Designing a small helical binder against a DUF2726 protein

How can one small protein cover an oily patch and also satisfy the charges around it? That is the problem posed by this site on a DUF2726 domain-containing protein from Enterobacterales. One target helix displays valine, leucine and isoleucine among lysines and an arginine. Nearby lie a strand with exposed backbone and a helix rich in aspartate. Burying the hydrocarbon is generally favorable, but any polar group buried with it needs a partner to replace the water it loses.

The target sequence is: MLLQPLGRLIVLLKYPLLSNKESEFLGILSRNIIPDYSVFPKIRLIEFVRPHGSEEAVKELIREVQNITCDFVLKSYDETVLAVIQFGETATVRQQKKKLIIQRVCAMTEISFFEFKNTVDMMGSEDFCQFLRDDEE

The starting design, a minibinder of 78 residues, is: MSRRRRRREERRRERQSRQFVEDFADGLLLSASEAVAADGGRISLDDETAALAAKFSEEFGLTPEELAYLDEVLAERR

Co-folded model of the target and the binder:
């Protein structure tokens, strides 16, 4: 990678880590999930799933998903991943394929999948609200 | 208690499965629309959508039930 003369490469800090909308969403999400959950932004899918199968199928899956990052991951304090939450618009074929891969992996691992375009969508989601209440009992 | 919670979980999984198929259909139509546009409109959107459906249904491992629902969703969006 780092290949060619360092004098032609500039590395800049990417600030902020989250967009303004993502930061606002995270703040509101966090207030709605306490005390039962933790939320972590920008977690790679491969950090919490492990494919099994033939060597070739495993290699192909890893190649496809190694760079897929989930916008937010909900976990219990015992480190169980409970849900993935994707935030924002899905406008391109690449973004749609990424979402479909995440959805399918969640279905295979019994992780719940949620998608919200904005905070209002989250606050109005009966499915998400019921999901959070199910763990109170 | 666990019976009521289990039924809610089952309904949630069913809704999420339907949502996946609906999103899958949207992805097919988006991809097909880009392909039709790139070809200058010579190929049919319906034909390209069907070709992509066959290809990606295998890639994503859609079940017979998911394929049946996909057909319904695509028909509704024509």
């Amino acid at each position: 990678m780092l290949l060619q003369p360092l004098g032609r490469l500039i590395v800049l800090l990417k600030y902020p880590l989250l967009s303004n909308k993502e930061s606002e969403f995270l703040g509101i999400l966090s207030r709605n999930i306490i005390p039962d959950y933790s939320v972590f932004p920008k977690i790679r899918l491969i950090e919490f799933v492990r494919p099994h199968g033939s060597e070739e199928a495993v290699k192909e899956l890893i190649r496809e998903v190694q760079n897929i990052t989930c916008d937010f991951v909900l976990k219990s304090y015992d480190e169980t991943v409970l849900a993935v939450i994707q935030f924002g618009e899905t406008a391109t074929v690449r973004q749609q394929k990424k979402k479909l891969i995440i959805q399918r992996v969640c279905a295979m691992t019994e992780i719940s999948f949620f998608e919200f375009k904005n905070t209002v969508d989250m606050m109005g989601s009966e499915d998400f609200c019921q999901f959070l209440r199910d763990d109170e009992e | 208690m666990s019976r009521r919670r289990r039924r809610r979980e089952e309904r949630r999984r069913e809704r999420q499965s339907r949502q996946f198929v609906e999103d899958f259909a949207d992805g097919l139509l988006l991809s097909a629309s880009e392909a039709v546009a790139a070809d200058g409109g010579r190929i049919s959107l319906d034909d390209e959508t069907a070709a992509l459906a066959a290809k990606f249904s295998e890639e994503f491992g859609l079940t017979p039930e998911e394929l049946a629902y996909l057909d319904e969703v695509l028909a509704e969006r024509r």

All the structures and binding outcomes here come from prediction, and none has been measured.

The binder's long first helix runs across the site, with its arginines facing the target's aspartates. The second helix and the start of the third lie by the target's K97 and R104. Each design makes one substitution in the template, meaning the best design so far, and only an improvement is carried forward. Substitutions always refer to the binder, and every residue numbered 90 or above belongs to the target.

What happens when L30A shortens a side chain on the first helix? The modelled interaction gets weaker. L30 rests against the target's T92 and V93, while alanine keeps no steady hold on either. The binder's F60 gains contact with R104, but this apparently does not make up for the lost hydrocarbon surface.

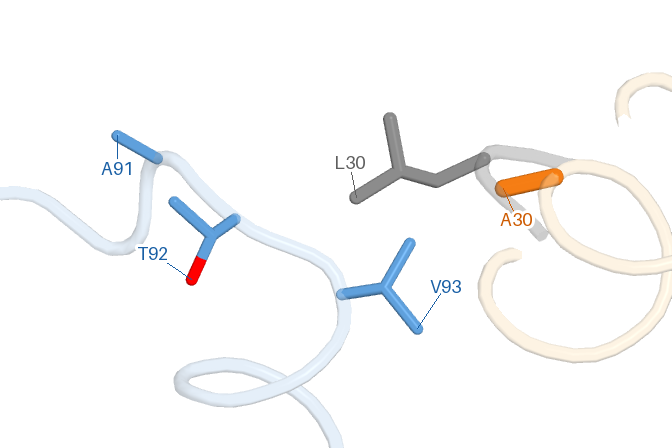
L30A near the target's A91, T92 and V93, with the old side chain in gray, the new one in orange and target residues in blue. Each close-up shows one of several predicted models, with close polar atoms joined by dashes; the text counts only contacts that most of the models share.

And if the same position grows, with L30F? This also weakens the modelled interaction. Phenylalanine reaches T92 and V93 just as leucine does, and F60 again picks up R104, so no missing contact accounts for the result. Perhaps a flat, rigid ring fits these small branched residues less well than leucine.

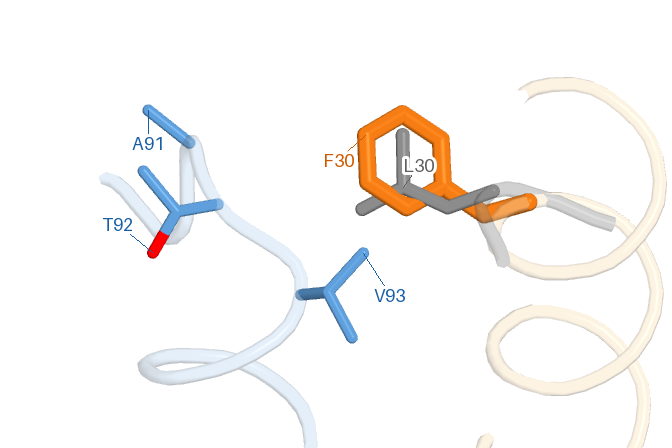
L30F beside the target's A91, T92 and V93.

What does Q16E, an amide turned into an acid, do on the first helix? The modelled interaction comes out weaker. Q16 hydrogen-bonds to the backbone of the target's F113, whereas E16 only grazes S112 and F113. The binder's R12 also loses its salt bridge with D127 and its contact with F131. Glutamine can donate a hydrogen bond and charged glutamate cannot, which may matter here, although the losses at R12 could contribute as well.

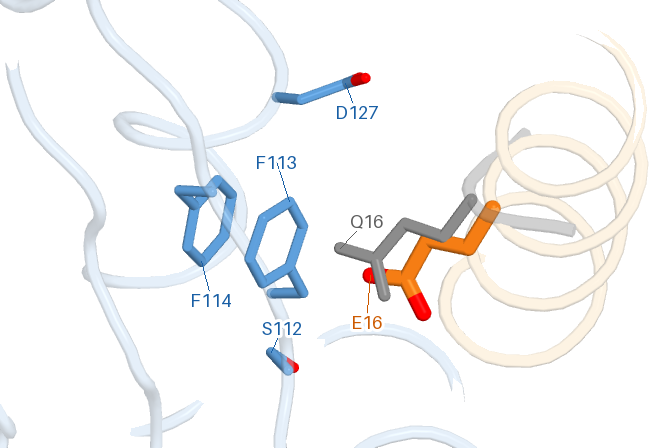
Q16E with the target's S112, F113, F114 and D127.

Can one ring stand in for another, as in F20H? The modelled interaction becomes far weaker. F20 lies against the target's L100, Q103 and R104, and with histidine the binder has no reliably predicted placement, so there are no new contacts to describe. The likely reading is that this spot needs a nonpolar face against the leucine and the carbon stems of its neighbors. Histidine is smaller and much more polar.

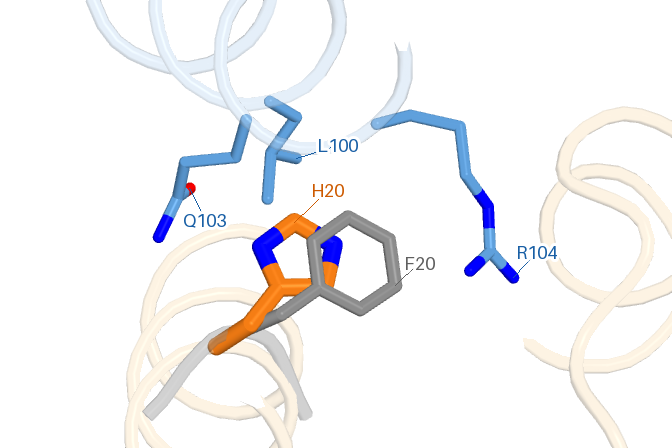
F20H by the target's L100, Q103 and R104, with the variant laid onto the earlier design's pose.

What follows from L62W, in the loop between the second and third helices? The result is a weaker modelled interaction. L62 only brushes the target's R104, and tryptophan does no more than brush R104 and L100. Meanwhile the binder shifts. Its E9 gains a hydrogen bond to S112, R12 meets F114 and R13 meets A107, but R12 gives up F131 and its salt bridge with D134, and F20 leaves Q103. The bulky ring seems to disturb the arrangement while adding little contact of its own.

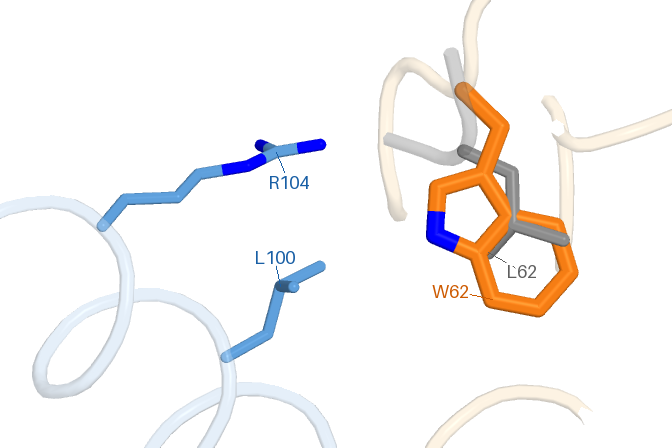
L62W near the target's L100 and R104, with the old binder laid onto the new pose.

How much difference does the single hydroxyl of F24Y make on the first helix? It leaves the modelled interaction weaker. Both rings sit against the target's L100, but the salt bridge from the binder's E59 to K97 disappears. The hydroxyl finds no hydrogen-bonding partner on the target, and it may be costly to place in such hydrophobic surroundings.

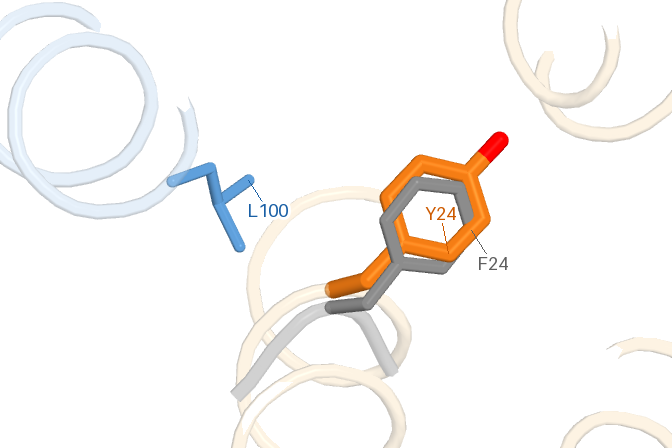
F24Y next to the target's L100.

What about reversing a charge farther along that helix, with E34K? The modelled interaction weakens. Glutamate and lysine both lie against the target's V93, presumably through their carbon stems, so the contacts do not explain the difference. One possibility is that a positive charge is unwelcome near a target helix already rich in lysine.

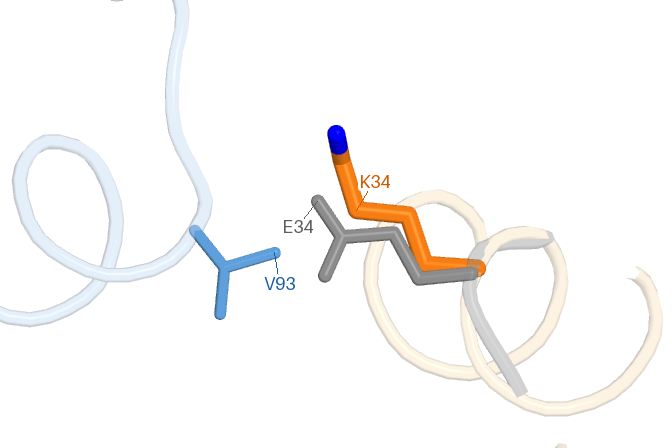
E34K alongside the target's V93.

What comes of D23N, which removes a charge from the first helix? The modelled interaction gets stronger. D23 forms a salt bridge with the target's K99, but it also sits close to the negative E115. Asparagine gives up the salt bridge and hydrogen-bonds to E115, while keeping the contact with K99, the hydrogen bond to Q103 and the backbone hydrogen bond to Q96. The binder's Q19 now also lies against E115 and hydrogen-bonds to it. Turning a repulsion into hydrogen bonds appears to be worth more than the lost ion pair. This design becomes the template.

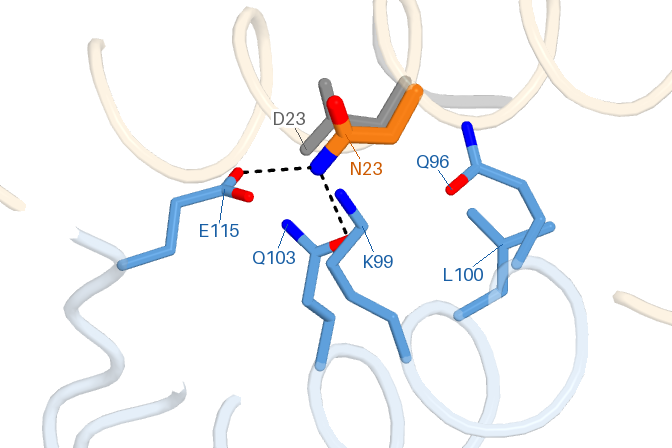
D23N among the target's Q96, K99, L100, Q103 and E115.

Does it matter where a side chain branches, as L30I asks? The modelled interaction is weaker than that of the new template. Isoleucine keeps the target's V93 but loses T92, and the binder's E34 loses V93, although G61 gains a backbone hydrogen bond to R104. Alanine, phenylalanine and isoleucine all fall short of leucine, which suggests that its particular shape matters beyond its oiliness.

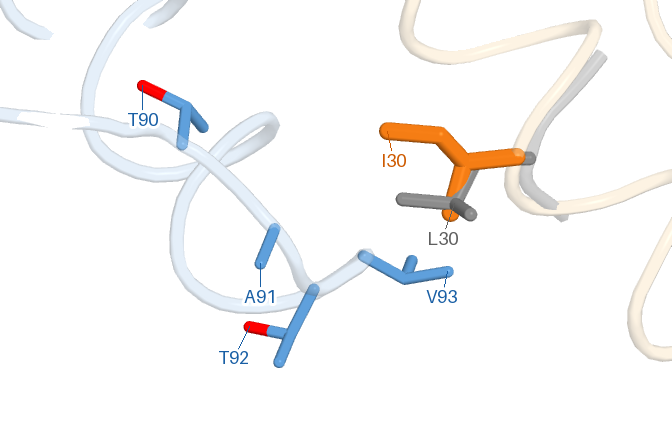
L30I with the target's T90, A91, T92 and V93.

What does M1N do at the very tip of the chain? The modelled interaction stays about the same. Methionine makes only glancing contact with the target's E137, and asparagine has no lasting contact. A loose terminus probably contributes little either way, and the template keeps M1.

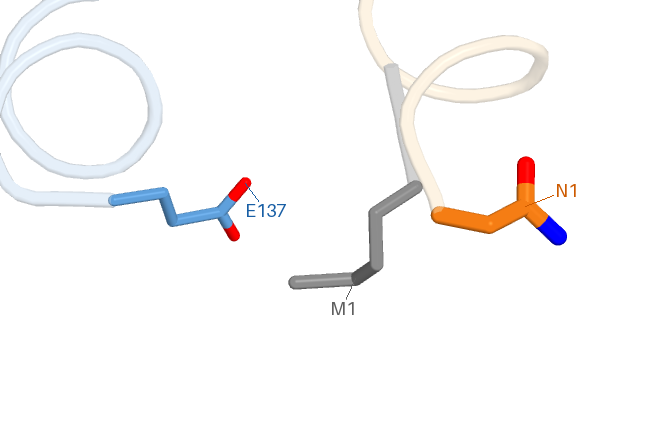
M1N near the target's E137.

How does the second helix respond to F60V? The modelled interaction is much weaker. F60 covers the target's L100 and I101, and its backbone hydrogen-bonds to R104. Valine holds none of these contacts. Far away, the binder's R8 loses Q130 and R12 loses both F131 and its salt bridge with D127, while R15 gains contact with D127. Valine is hydrophobic too, but it seems too short to reach the patch, and losing this anchor may unsettle the whole binder.

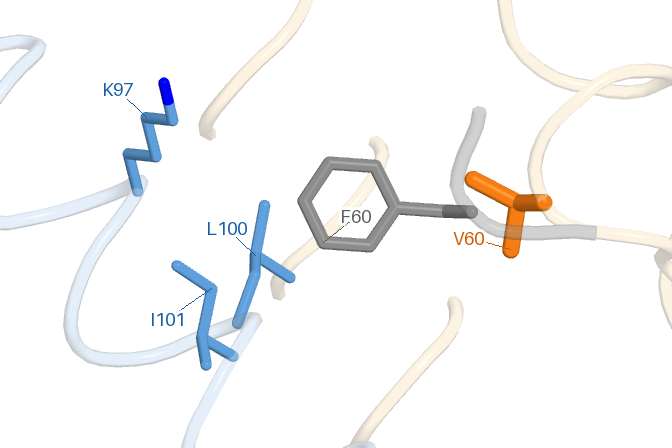
F60V facing the target's K97, L100 and I101.

Back on the first helix, what does E34R bring? It gives a weaker modelled interaction. Arginine hardly reaches the target's V93, on which glutamate rests. The binder's R13 gains a salt bridge with E110 and G61 a backbone hydrogen bond to R104, but R8 loses Q130, and R12 loses F131 and its salt bridge with D127. Since lysine keeps V93 and still does worse than glutamate, charge is the more plausible common cause.

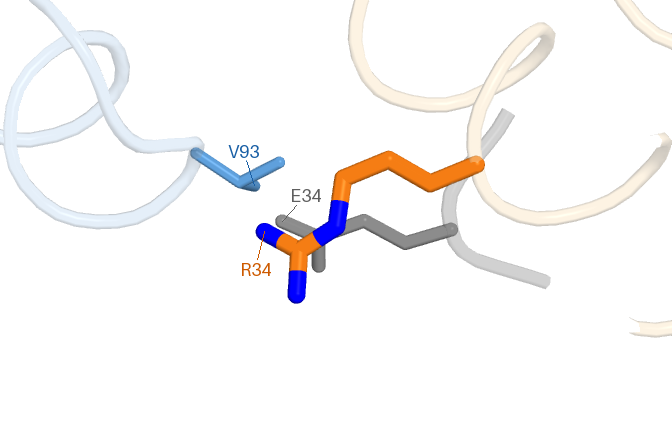
E34R by the target's V93.

What happens when G27F puts a ring where the first helix has no side chain? The modelled interaction strengthens. Glycine is scarcely in contact with the target's Q96, whereas phenylalanine lies against V93, Q96, K97 and L100. The binder's F60 also gains contact with K97. The ring appears to fill a gap between the contacts of F24 and L30, and replacing glycine may steady the helix too. This design, carrying D23N+G27F, is the new template.

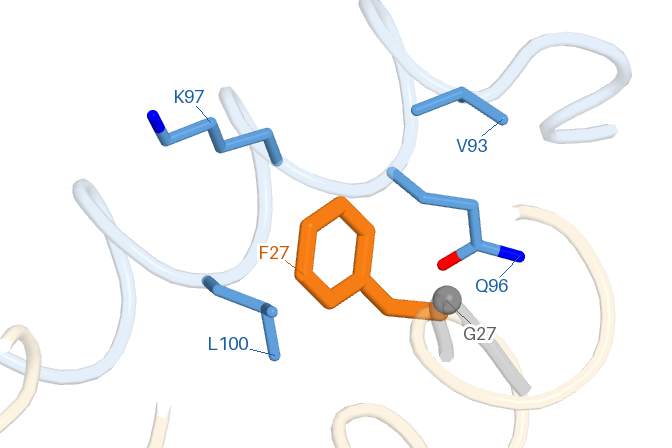
G27F with the target's V93, Q96, K97 and L100.

Is the ring at position 56 on the second helix interchangeable with leucine, as in F56L? There is little change in the modelled interaction. F56 only skims the target's K97, and leucine has no steady contact. The binder's E59 loses its salt bridge with K97 and F60 loses contact with the same lysine, so neither link seems essential in this template. F56 stays.

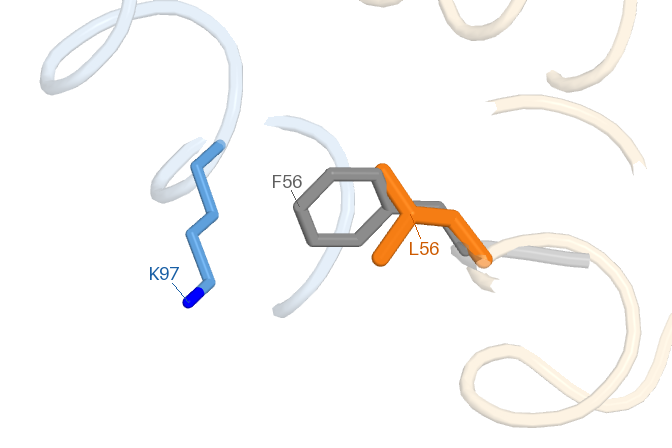
F56L near the target's K97.

What is the effect of dropping a hydroxyl from the first helix with S31A? The modelled interaction holds roughly level. Serine is only just within reach of the target's V93, and alanine settles against it. A methyl group suits a valine neighbor, but the added surface is probably too small to tell. The template retains serine.

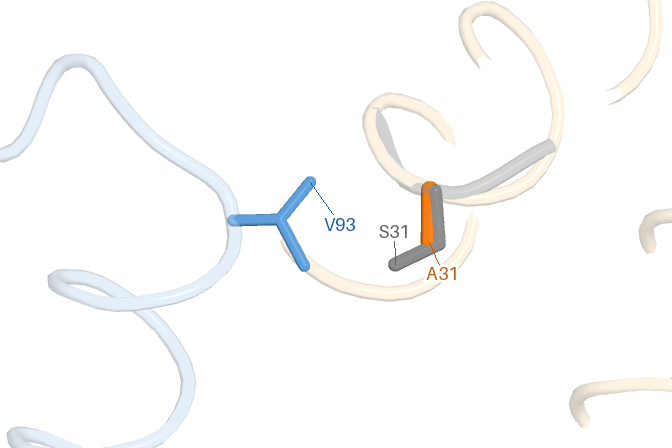
S31A beside the target's V93.

What if G61E adds an acid to the loop after the second helix? The modelled interaction is essentially unchanged. Like glycine, glutamate is only marginally in contact with the target's R104, and no salt bridge forms. The one gain is distant, between the binder's R5 and D134. An opposite charge in the neighborhood does not guarantee an ion pair, and G61 remains.

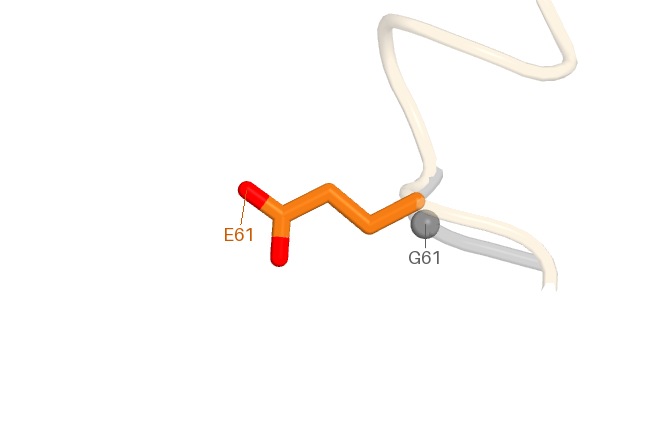
G61E, with no target residue close enough to be drawn.

How does S17R, another arginine on the first helix, fare? It makes no clear difference to the modelled interaction. Neither serine nor arginine has a steady contact with the target, so the longer side chain presumably stays in solvent. The substitution is not kept.

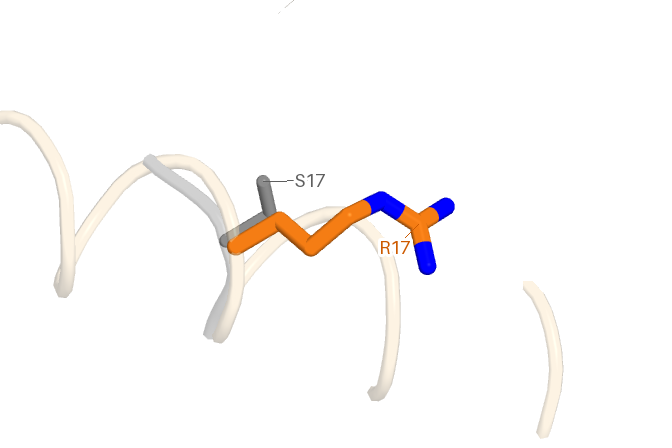
S17R, with no target residue near enough to be shown.

What does Q16E do now that the template carries D23N+G27F? The modelled interaction remains about as strong. Q16 rests on the target's S112 and hydrogen-bonds to the backbone of F113. Glutamate loses the former but this time keeps a hydrogen bond to that backbone, R12 keeps its partners, and the binder's G61 gains a backbone hydrogen bond to R104. The earlier setback therefore cannot mean that position 16 always needs an amide. A better anchored binder may simply accommodate the acid. Q16 is retained.

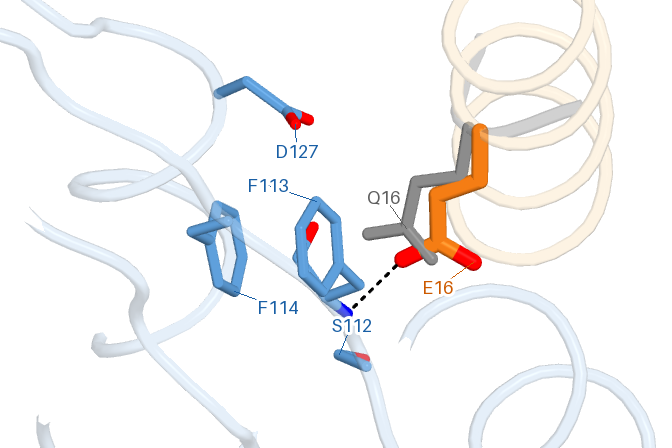
Q16E in the later template, with the target's S112, F113, F114 and D127.

The best design overall is D23N+G27F. Its modelled interaction is far stronger than that of the starting design, and its interface is predicted with confidence.

Its sequence is: MSRRRRRREERRRERQSRQFVENFADFLLLSASEAVAADGGRISLDDETAALAAKFSEEFGLTPEELAYLDEVLAERR

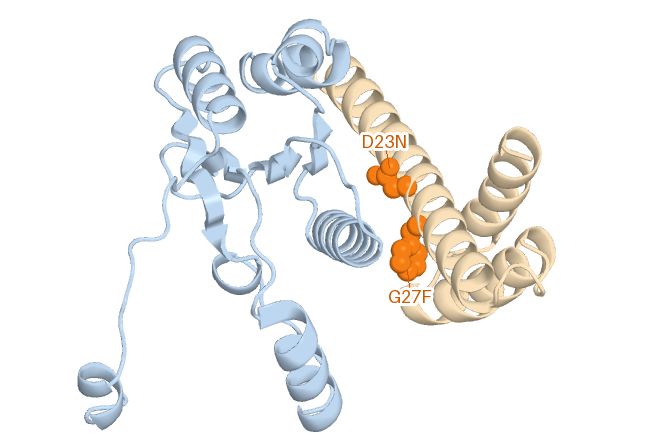
The whole final complex, with the target in pale blue, the binder in pale orange and the side chains that differ from the start as orange spheres.

So what does this target want from a binder? The predictions favor a cluster of phenylalanines around the target's L100, at binder positions 20, 24, 27 and 60. Positions 20 and 60 are the most sensitive of those tested, and the ring at 27 extends the cover toward V93. Beside them, the predictions favor leucine at 30 against T92 and V93, glutamate at 34, and a neutral amide at 23 that can hydrogen-bond to Q103 and E115.

Around this core, the modelled binder uses Q16 and Q19 along the target's strand, R5, R8, R12 and R15 against the acidic stretch from D127 to E137, and E59 and E66 against K97 and R104. Of these, only position 16 is tested directly. The substitutions tried at 1, 17, 31, 56 and 61 matter little. The predictions argue against polar rings or a short side chain in the aromatic cluster, an acid at 23 next to the target's E115, a positive charge at 34, and the bulk of tryptophan at 62.